# Mutating a minibinder against an XRE-type HTH domain protein

The target is a predicted DNA-binding protein from Betaproteobacteria that contains an XRE-type HTH domain.

Target sequence: MDKEPVIESSDNMFADMGLPPEEATLLVMRAELMTRLREIINERGWTQQEASKMLGIGQSRISDLVRGKWEKFNLDMLVTLVTRTGKHVELAVV

Starting binder sequence: MKYTLYDEESGEETVYVEAGPLSESEFLFLLRFLLEEKKFSSPEEVKRPGYVNGRRVELFYFEFRGRVVYLVRDPEREEFRLFVRKLQ

Predicted starting complex, target first:
């Protein structure tokens, strides 16, 4: 079979799309934290009003988070919000 | 594993050797990221019908940094995938 011009998937979906490693790493980290934060909200059964109170941000910010508006959340904010849920964020350089 | 992707809008069929599965959260993040990067207002601007291995799916088409990117949603199985190839 002739070789296809397909990019094989890797550990980083942004790198797969051609982003340079430094950008891809940051975007993956934000995506992972955002995903985890939405999972925590679901696991705890919070309404958006309850999540707003527990995380200390406005309900419109909770709506942005739930709707996946990634551009509204930088890494600093996501680490802060995850920490407020009582979880710990650890970094490893491998 | 091989995936045959057929894009009904272009009429093109492409064989992909491997594709990364996506969680729903990863799919939504990528979709929003690409929409913002390419200045689209909604997913409907890039959505087109298609098939992957004979199954009817929703395709979301992007040209990004010299690549053709398909985000794929299989609404019957609630499965999501990313397919990328070089823009020849």
């Amino acid at each position: 079979m002739d070789k296809e011009p397909v990019i094989e998937s890797s550990d980083n979906m942004f790198a797969d799309m051609g982003l340079p490693p430094e950008e891809a790493t940051l975007l993956v980290m934000r995506a992972e934290l955002m995903t985890r934060l939405r999972e925590i909200i679901n696991e705890r059964g919070w309404t958006q009003q309850e999540a707003s109170k527990m995380l200390g941000i406005g309900q419109s910010r909770i709506s942005d988070l739930v709707r996946g508006k990634w551009e509204k959340f930088n890494l600093d904010m996501l680490v802060t919000l995850v920490t407020r849920t009582g979880k710990h964020v650890e970094l490893a350089v491998v | 594993m091989k995936y045959t992707l057929y894009d009904e809008e272009s009429g093109e069929e492409t064989v992909y050797v491997e594709a990364g599965p996506l969680s729903e959260s990863e799919f939504l993040f990528l979709l929003r990221f690409l929409l913002e990067e390419k200045k689209f207002s909604s997913p409907e601007e890039v959505k087109r019908p298609g098939y992957v291995n004979g199954r009817r799916v929703e395709l979301f088409y992007f040209e990004f940094r010299g690549r053709v990117v398909y985000l794929v949603r299989d609404p019957e199985r609630e499965e999501f995938r990313l397919f990328v190839r070089k823009l020849q």

All structures and outcomes here come from computation, not from laboratory measurement.

## Leucine 30 to phenylalanine, arginine 67 to lysine

How does the binder fare with Phe30 and Lys67? Predicted binding is reduced, so the starting design remains the running best. There, the binder's Leu30 rests against target Met13, Phe14 and Met17, and its Arg67 against target Met17 and Gly18. The variant cannot be placed reliably on the target, leaving no contacts to show which mutation is responsible.

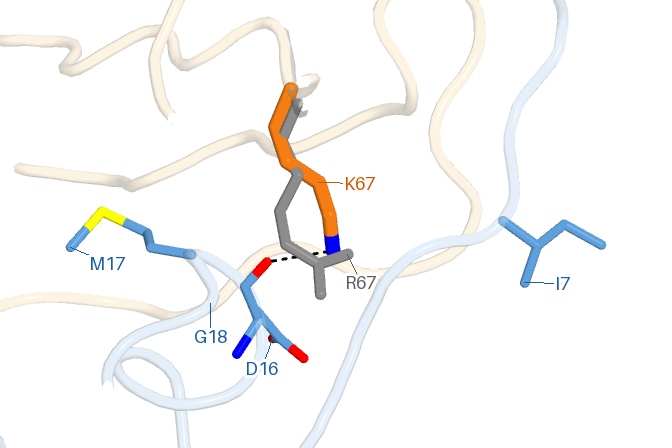
Arginine 67 to lysine, with the old side chain gray, the new one orange, and target Ile7, Asp16, Met17 and Gly18 blue. Dashes in these pictures mark polar contacts in a single prediction; a bond that most other predictions lack is treated as absent in the text.

## Lysine 86 to leucine

What does leucine do at this strand position? Predicted affinity rises sharply, and the variant becomes the running best. Lys86 only grazes target Ile7, whereas Leu86 packs against target Pro5 and Ile7 and forms a backbone hydrogen bond with Pro5. Binder Glu18 and Gly20 also gain hydrogen bonds to target Ser9. A nonpolar side chain probably suits these nonpolar neighbors and helps the target's loop lie along the strand.

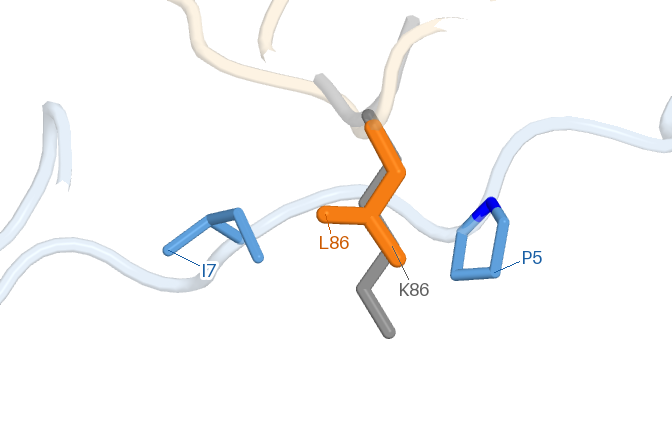
Lysine 86 to leucine, beside target Pro5 and Ile7.

## Valine 69 to phenylalanine

How does an aromatic ring compare with the binder's Val69? It is predicted to be very damaging and is not kept. Valine contacts target Met17, while the variant yields no trustworthy model of the complex. The ring may be too large for the space, though no new contacts are available to confirm this.

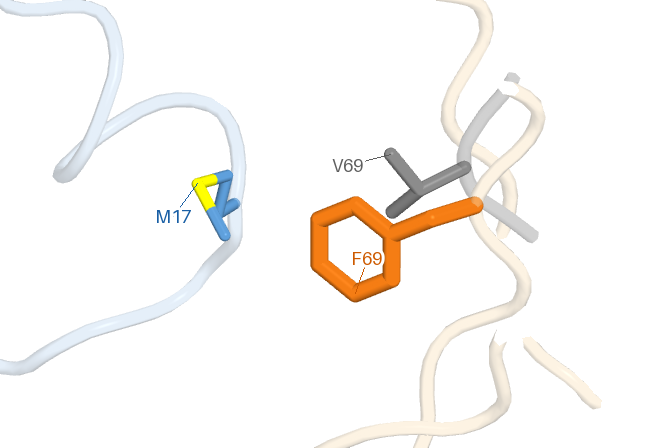
Valine 69 to phenylalanine, beside target Met17.

## Arginine 32 to asparagine

What follows when the binder's helix carries Asn32? The mutation is predicted to be advantageous and joins the running best. Arg32 forms a salt bridge with target Glu71 but also lies near the positive target Lys69. Asn32 gives up the bridge and hydrogen-bonds to the backbone of target Arg67 and Gly68. Along the helix, binder Glu24 gains a salt bridge with target Arg38, and binder Ser25 a hydrogen bond to target Thr35. A short, neutral amide seems to fit the target's backbone while avoiding repulsion.

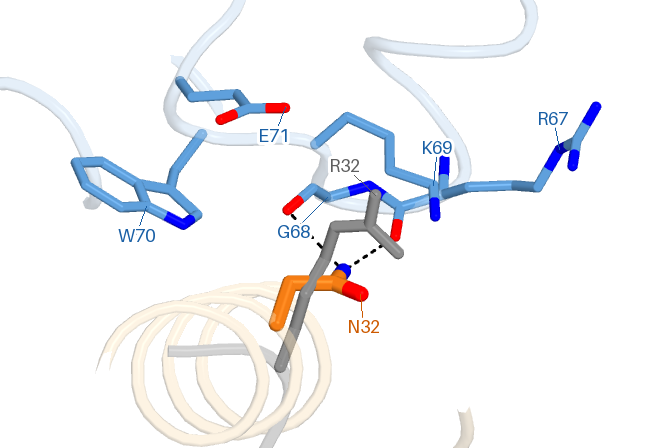
Arginine 32 to asparagine, with the target stretch from Arg67 to Glu71.

## Leucine 28 to glutamate, phenylalanine 33 to valine

Where do Glu28 and Val33 leave the binder? It is far inferior by the score, and both are discarded. Glu28 trades leucine's contact with target Arg67 for a salt bridge with target Arg38. Phe33 reaches target Phe14, Met17, Leu19, Leu27 and Trp70, but Val33 makes no lasting contact. Emptying that hydrophobic patch is a likely cost, although binder Glu24 also loses its salt bridge and neither mutation is tested alone.

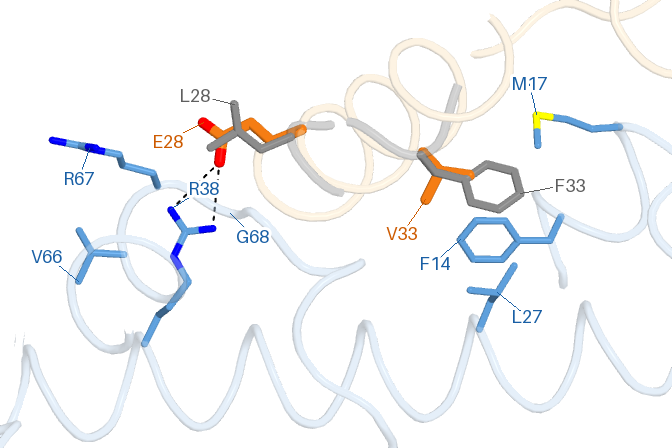
Phenylalanine 33 to valine and leucine 28 to glutamate, with target residues including Phe14, Met17, Leu27, Arg38 and Arg67.

## Leucine 30 to alanine, glutamate 36 to lysine

What about Ala30 and Lys36 in the same helix? Predicted binding is improved, and both are carried forward. Ala30 keeps contact with target Met13 but lets go of Phe14 and Met17. Glu36 sits near the similarly negative target Glu71, whereas Lys36 leans on target Trp70. Relief of repulsion may outweigh the lost packing, but the two contributions cannot be separated.

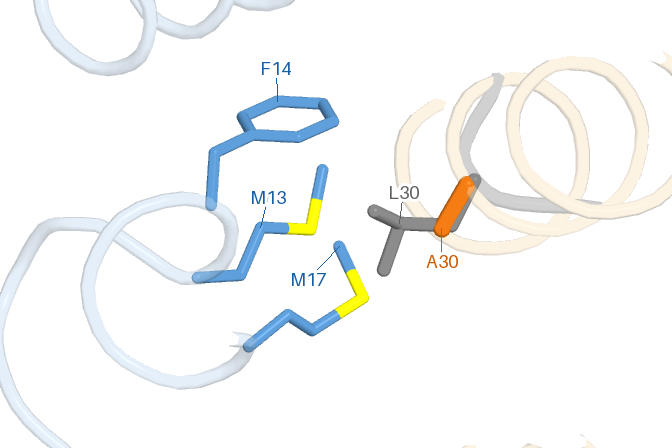
Leucine 30 to alanine, beside target Met13, Phe14 and Met17.

## Alanine 30 to isoleucine, glutamine 88 to leucine

How does the binder respond to Ile30 and Leu88? Predicted binding is essentially unchanged, so the running best stands. Ile30 regains contact with target Phe14 and Met17, and Leu88 brushes target Pro5 where glutamine has no consistent partner. Extra packing at position 30 apparently adds little.

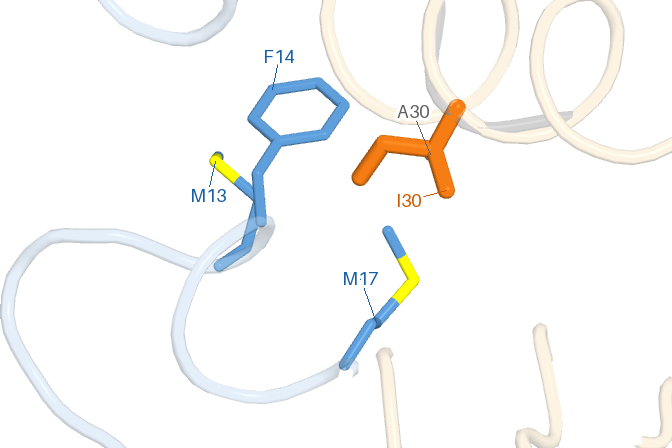
Alanine 30 to isoleucine, beside target Met13, Phe14 and Met17.

## Leucine 86 to glycine

What is the effect of glycine at binder position 86? Predicted affinity falls, and leucine stays. Gly86 loses both the packing against target Pro5 and Ile7 and the backbone hydrogen bond to Pro5. Since glycine could chemically make that bond, the leucine side chain probably helps hold the two backbones together.

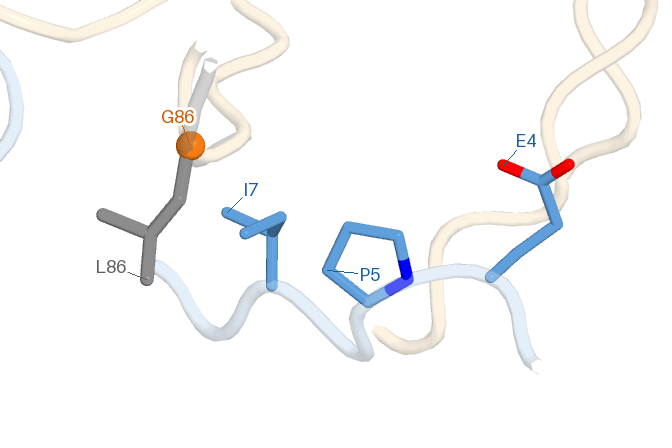
Leucine 86 to glycine, with target Glu4, Pro5 and Ile7.

## Leucine 34 to tyrosine, arginine 67 to phenylalanine

Do Tyr34 and Phe67 suit the binder? The pair is predicted to be very harmful and is dropped. In the running best, both positions touch target Met17, and binder Arg67 also hydrogen-bonds to the backbone of target Asp16. Phenylalanine's side chain cannot make that bond, and two rings might crowd the methionine. This remains conjecture, since the variant has no dependable bound model.

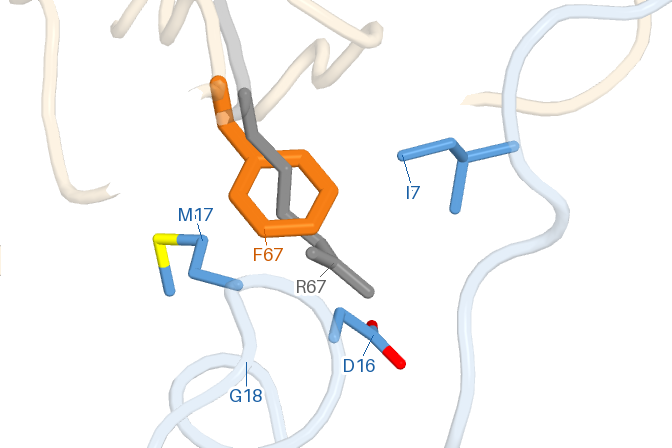
Arginine 67 to phenylalanine, with target Ile7, Asp16, Met17 and Gly18.

## Phenylalanine 64 to tryptophan, arginine 85 to tyrosine

What happens with Trp64 and Tyr85 on the binder's strands? Predicted binding is greatly reduced, so neither is retained. Phe64 contacts target Met17 and Leu19, while Trp64 keeps only Met17. Position 85 shifts from target Val6 to Glu4, and binder Glu24 and Leu28 lose packing contacts too. The binder may sit differently as a whole, through either mutation or both.

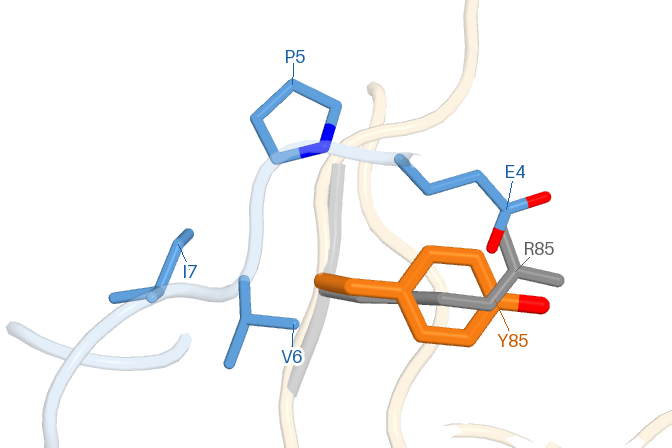
Arginine 85 to tyrosine, with target Glu4, Pro5, Val6 and Ile7.

## Valine 84 to tryptophan

How does tryptophan perform at binder position 84? Predicted affinity falls steeply, and the running best holds. Val84 packs against target Ile7 and Asp16 and shares a backbone hydrogen bond with Ile7. Trp84 retains only the Asp16 contact. Its bulk plausibly pushes the target's loop off the strand, a loss that new contacts elsewhere do not appear to offset.

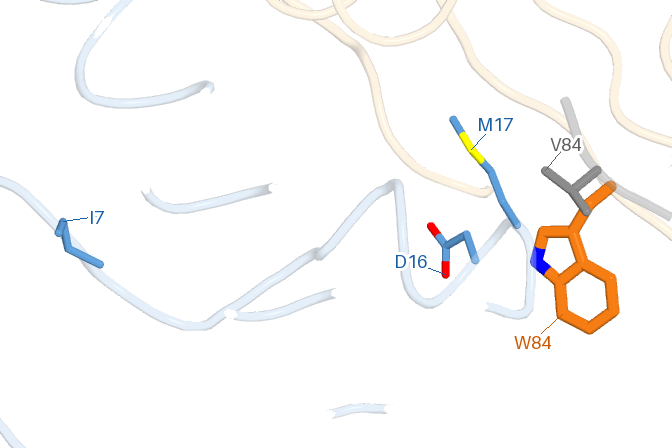
Valine 84 to tryptophan, beside target Ile7, Asp16 and Met17.

## Glutamate 18 to glutamine

What comes of neutralizing this binder loop residue? The mutation is predicted to be harmless, with no clear gain, and is not adopted. Both glutamate and glutamine merely skim target Ser9, so the charge here seems to matter little.

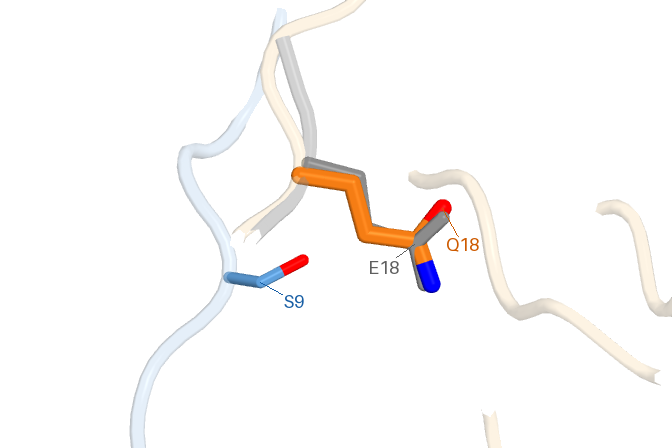
Glutamate 18 to glutamine, beside target Ser9.

## Valine 17 to arginine, serine 25 to glycine

Do Arg17 and Gly25 suit the binder? This variant is superior by the score and becomes the running best. Arg17, like the valine, makes only glancing contacts around target Glu8. Gly25 loses serine's hydrogen bond to target Thr35, but neighboring binder Glu26 gains a backbone hydrogen bond to that threonine. Glycine may let the helix settle closer, although the contacts do not clearly explain the gain or assign it to one mutation.

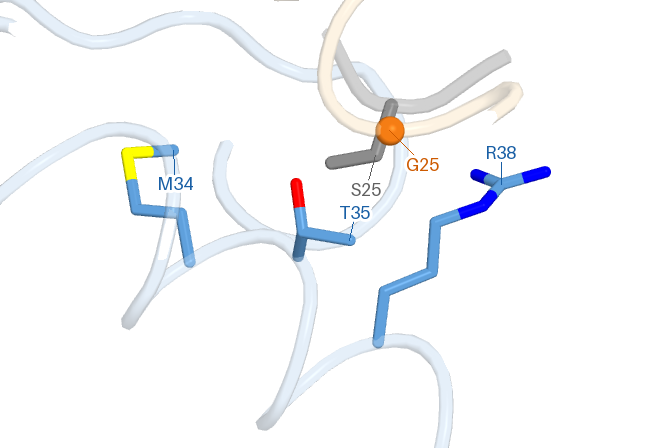
Serine 25 to glycine, with target Met34, Thr35 and Arg38.

## Asparagine 32 to phenylalanine, phenylalanine 64 to aspartate

How does a binder with Phe32 and Asp64 compare? The combination is predicted to be damaging and is set aside. Phe32 lacks asparagine's hydrogen bonds to the backbone of target Arg67 and Gly68, and meets that stretch only lightly. Asp64 hardly reaches target Met17 and loses Leu19. Either mismatch could matter: a ring facing polar backbone, or a charge facing nonpolar side chains.

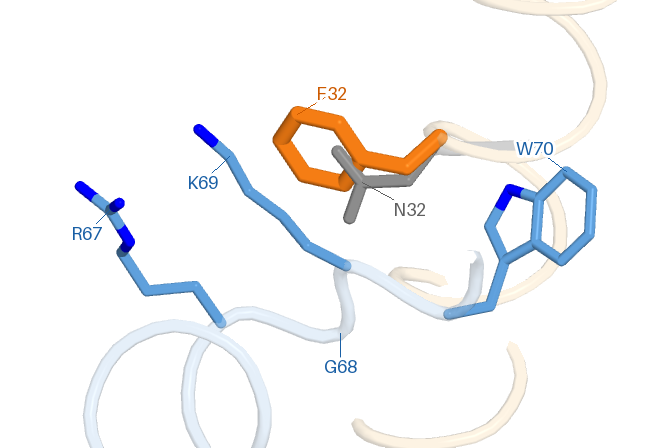
Asparagine 32 to phenylalanine, with target Arg67, Gly68, Lys69 and Trp70.

## Valine 84 to aspartate

What does a small acid do at binder position 84? It is predicted to be highly harmful, so valine remains. Asp84 loses valine's packing and backbone bond with target Ile7 and only grazes target Asp16, which probably repels it. Binder Tyr16 and Arg85 also lose contact with target Val6. Together with the tryptophan variant, this suggests a site for something both compact and nonpolar.

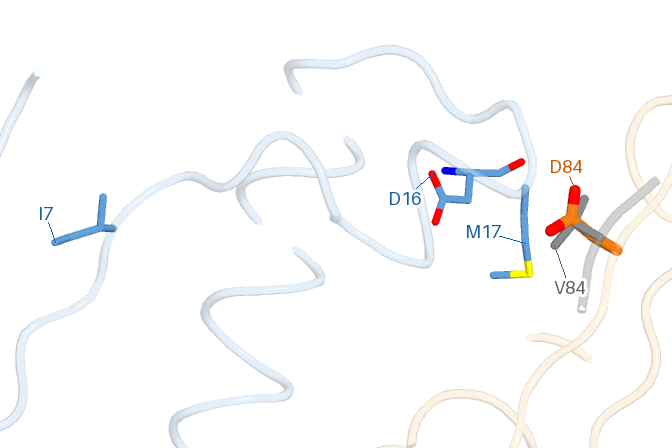
Valine 84 to aspartate, beside target Ile7, Asp16 and Met17.

## Arginine 65 to histidine

How does histidine compare with the binder's Arg65? It is predicted to be tolerated without clear benefit, and the running best keeps arginine. Both residues hydrogen-bond to the backbone of target Gly18 and lie against Gly18 and Leu19, which likely explains the similar result.

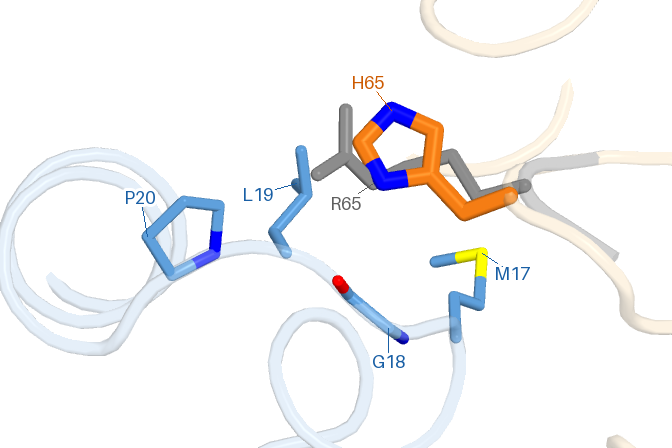
Arginine 65 to histidine, with target Met17, Gly18, Leu19 and Pro20.

## Arginine 17 to lysine, arginine 67 to alanine

What results from giving the binder Lys17 and Ala67? Predicted binding is reduced, and neither is kept. Position 17 loses only faint contacts with target Val6 and Glu8. Ala67 gives up arginine's hydrogen bond to the backbone of target Asp16 and its packing against target Met17 and Gly18. That looks like the greater loss, though no variant isolates it.

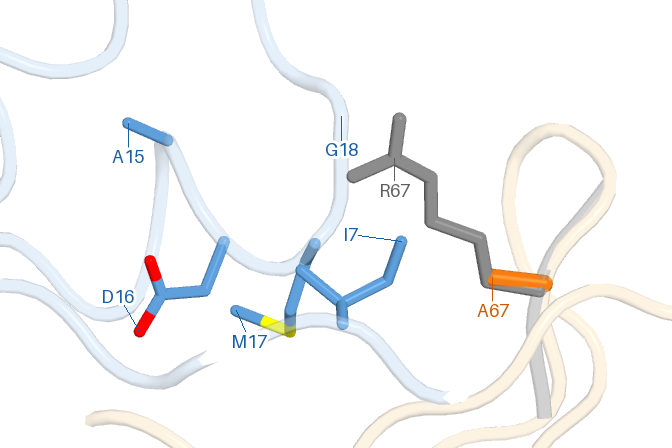
Arginine 67 to alanine, with target Ile7, Ala15, Asp16, Met17 and Gly18.

## What this target wants from a binder

The best design overall carries Arg17, Gly25, Ala30, Asn32, Lys36 and Leu86, and its predicted binding is greatly improved over the start.

Final binder sequence: MKYTLYDEESGEETVYREAGPLSEGEFLFALNFLLKEKKFSSPEEVKRPGYVNGRRVELFYFEFRGRVVYLVRDPEREEFRLFVRLLQ

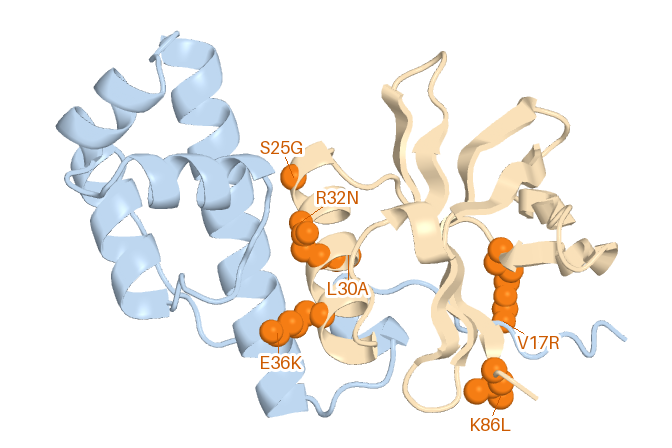
The final complex, with the target pale blue, the binder pale orange, and side chains that differ from the start as orange spheres.

The predictions favor a closely fitted hydrophobic center. Binder Phe29 and Phe33 cover target Phe14, Leu27 and Trp70, although Phe29 is never varied. Binder Leu34, Phe64 and Val69 surround target Met17. Nearby, compact Val84 and nonpolar Leu86 on the binder's strand pair with target Ile7 and Pro5 through both backbone and side chains.

Around this center, the predictions favor side chains that hydrogen-bond to the target's backbone: asparagine at binder position 32, arginine or histidine at 65, and probably arginine at 67. Lys36 and Gly25 are supported only as parts of paired mutations, while binder positions 18, 30 and 88 appear to allow some variation.

The modelled results argue against bulky rings at binder positions 69 and 84, an acid at 84, and lysine or glycine at 86. With less certainty, because the evidence comes from pairs, they also discourage shrinking the binder's Phe33 or replacing its Leu34, Phe64 or Arg67.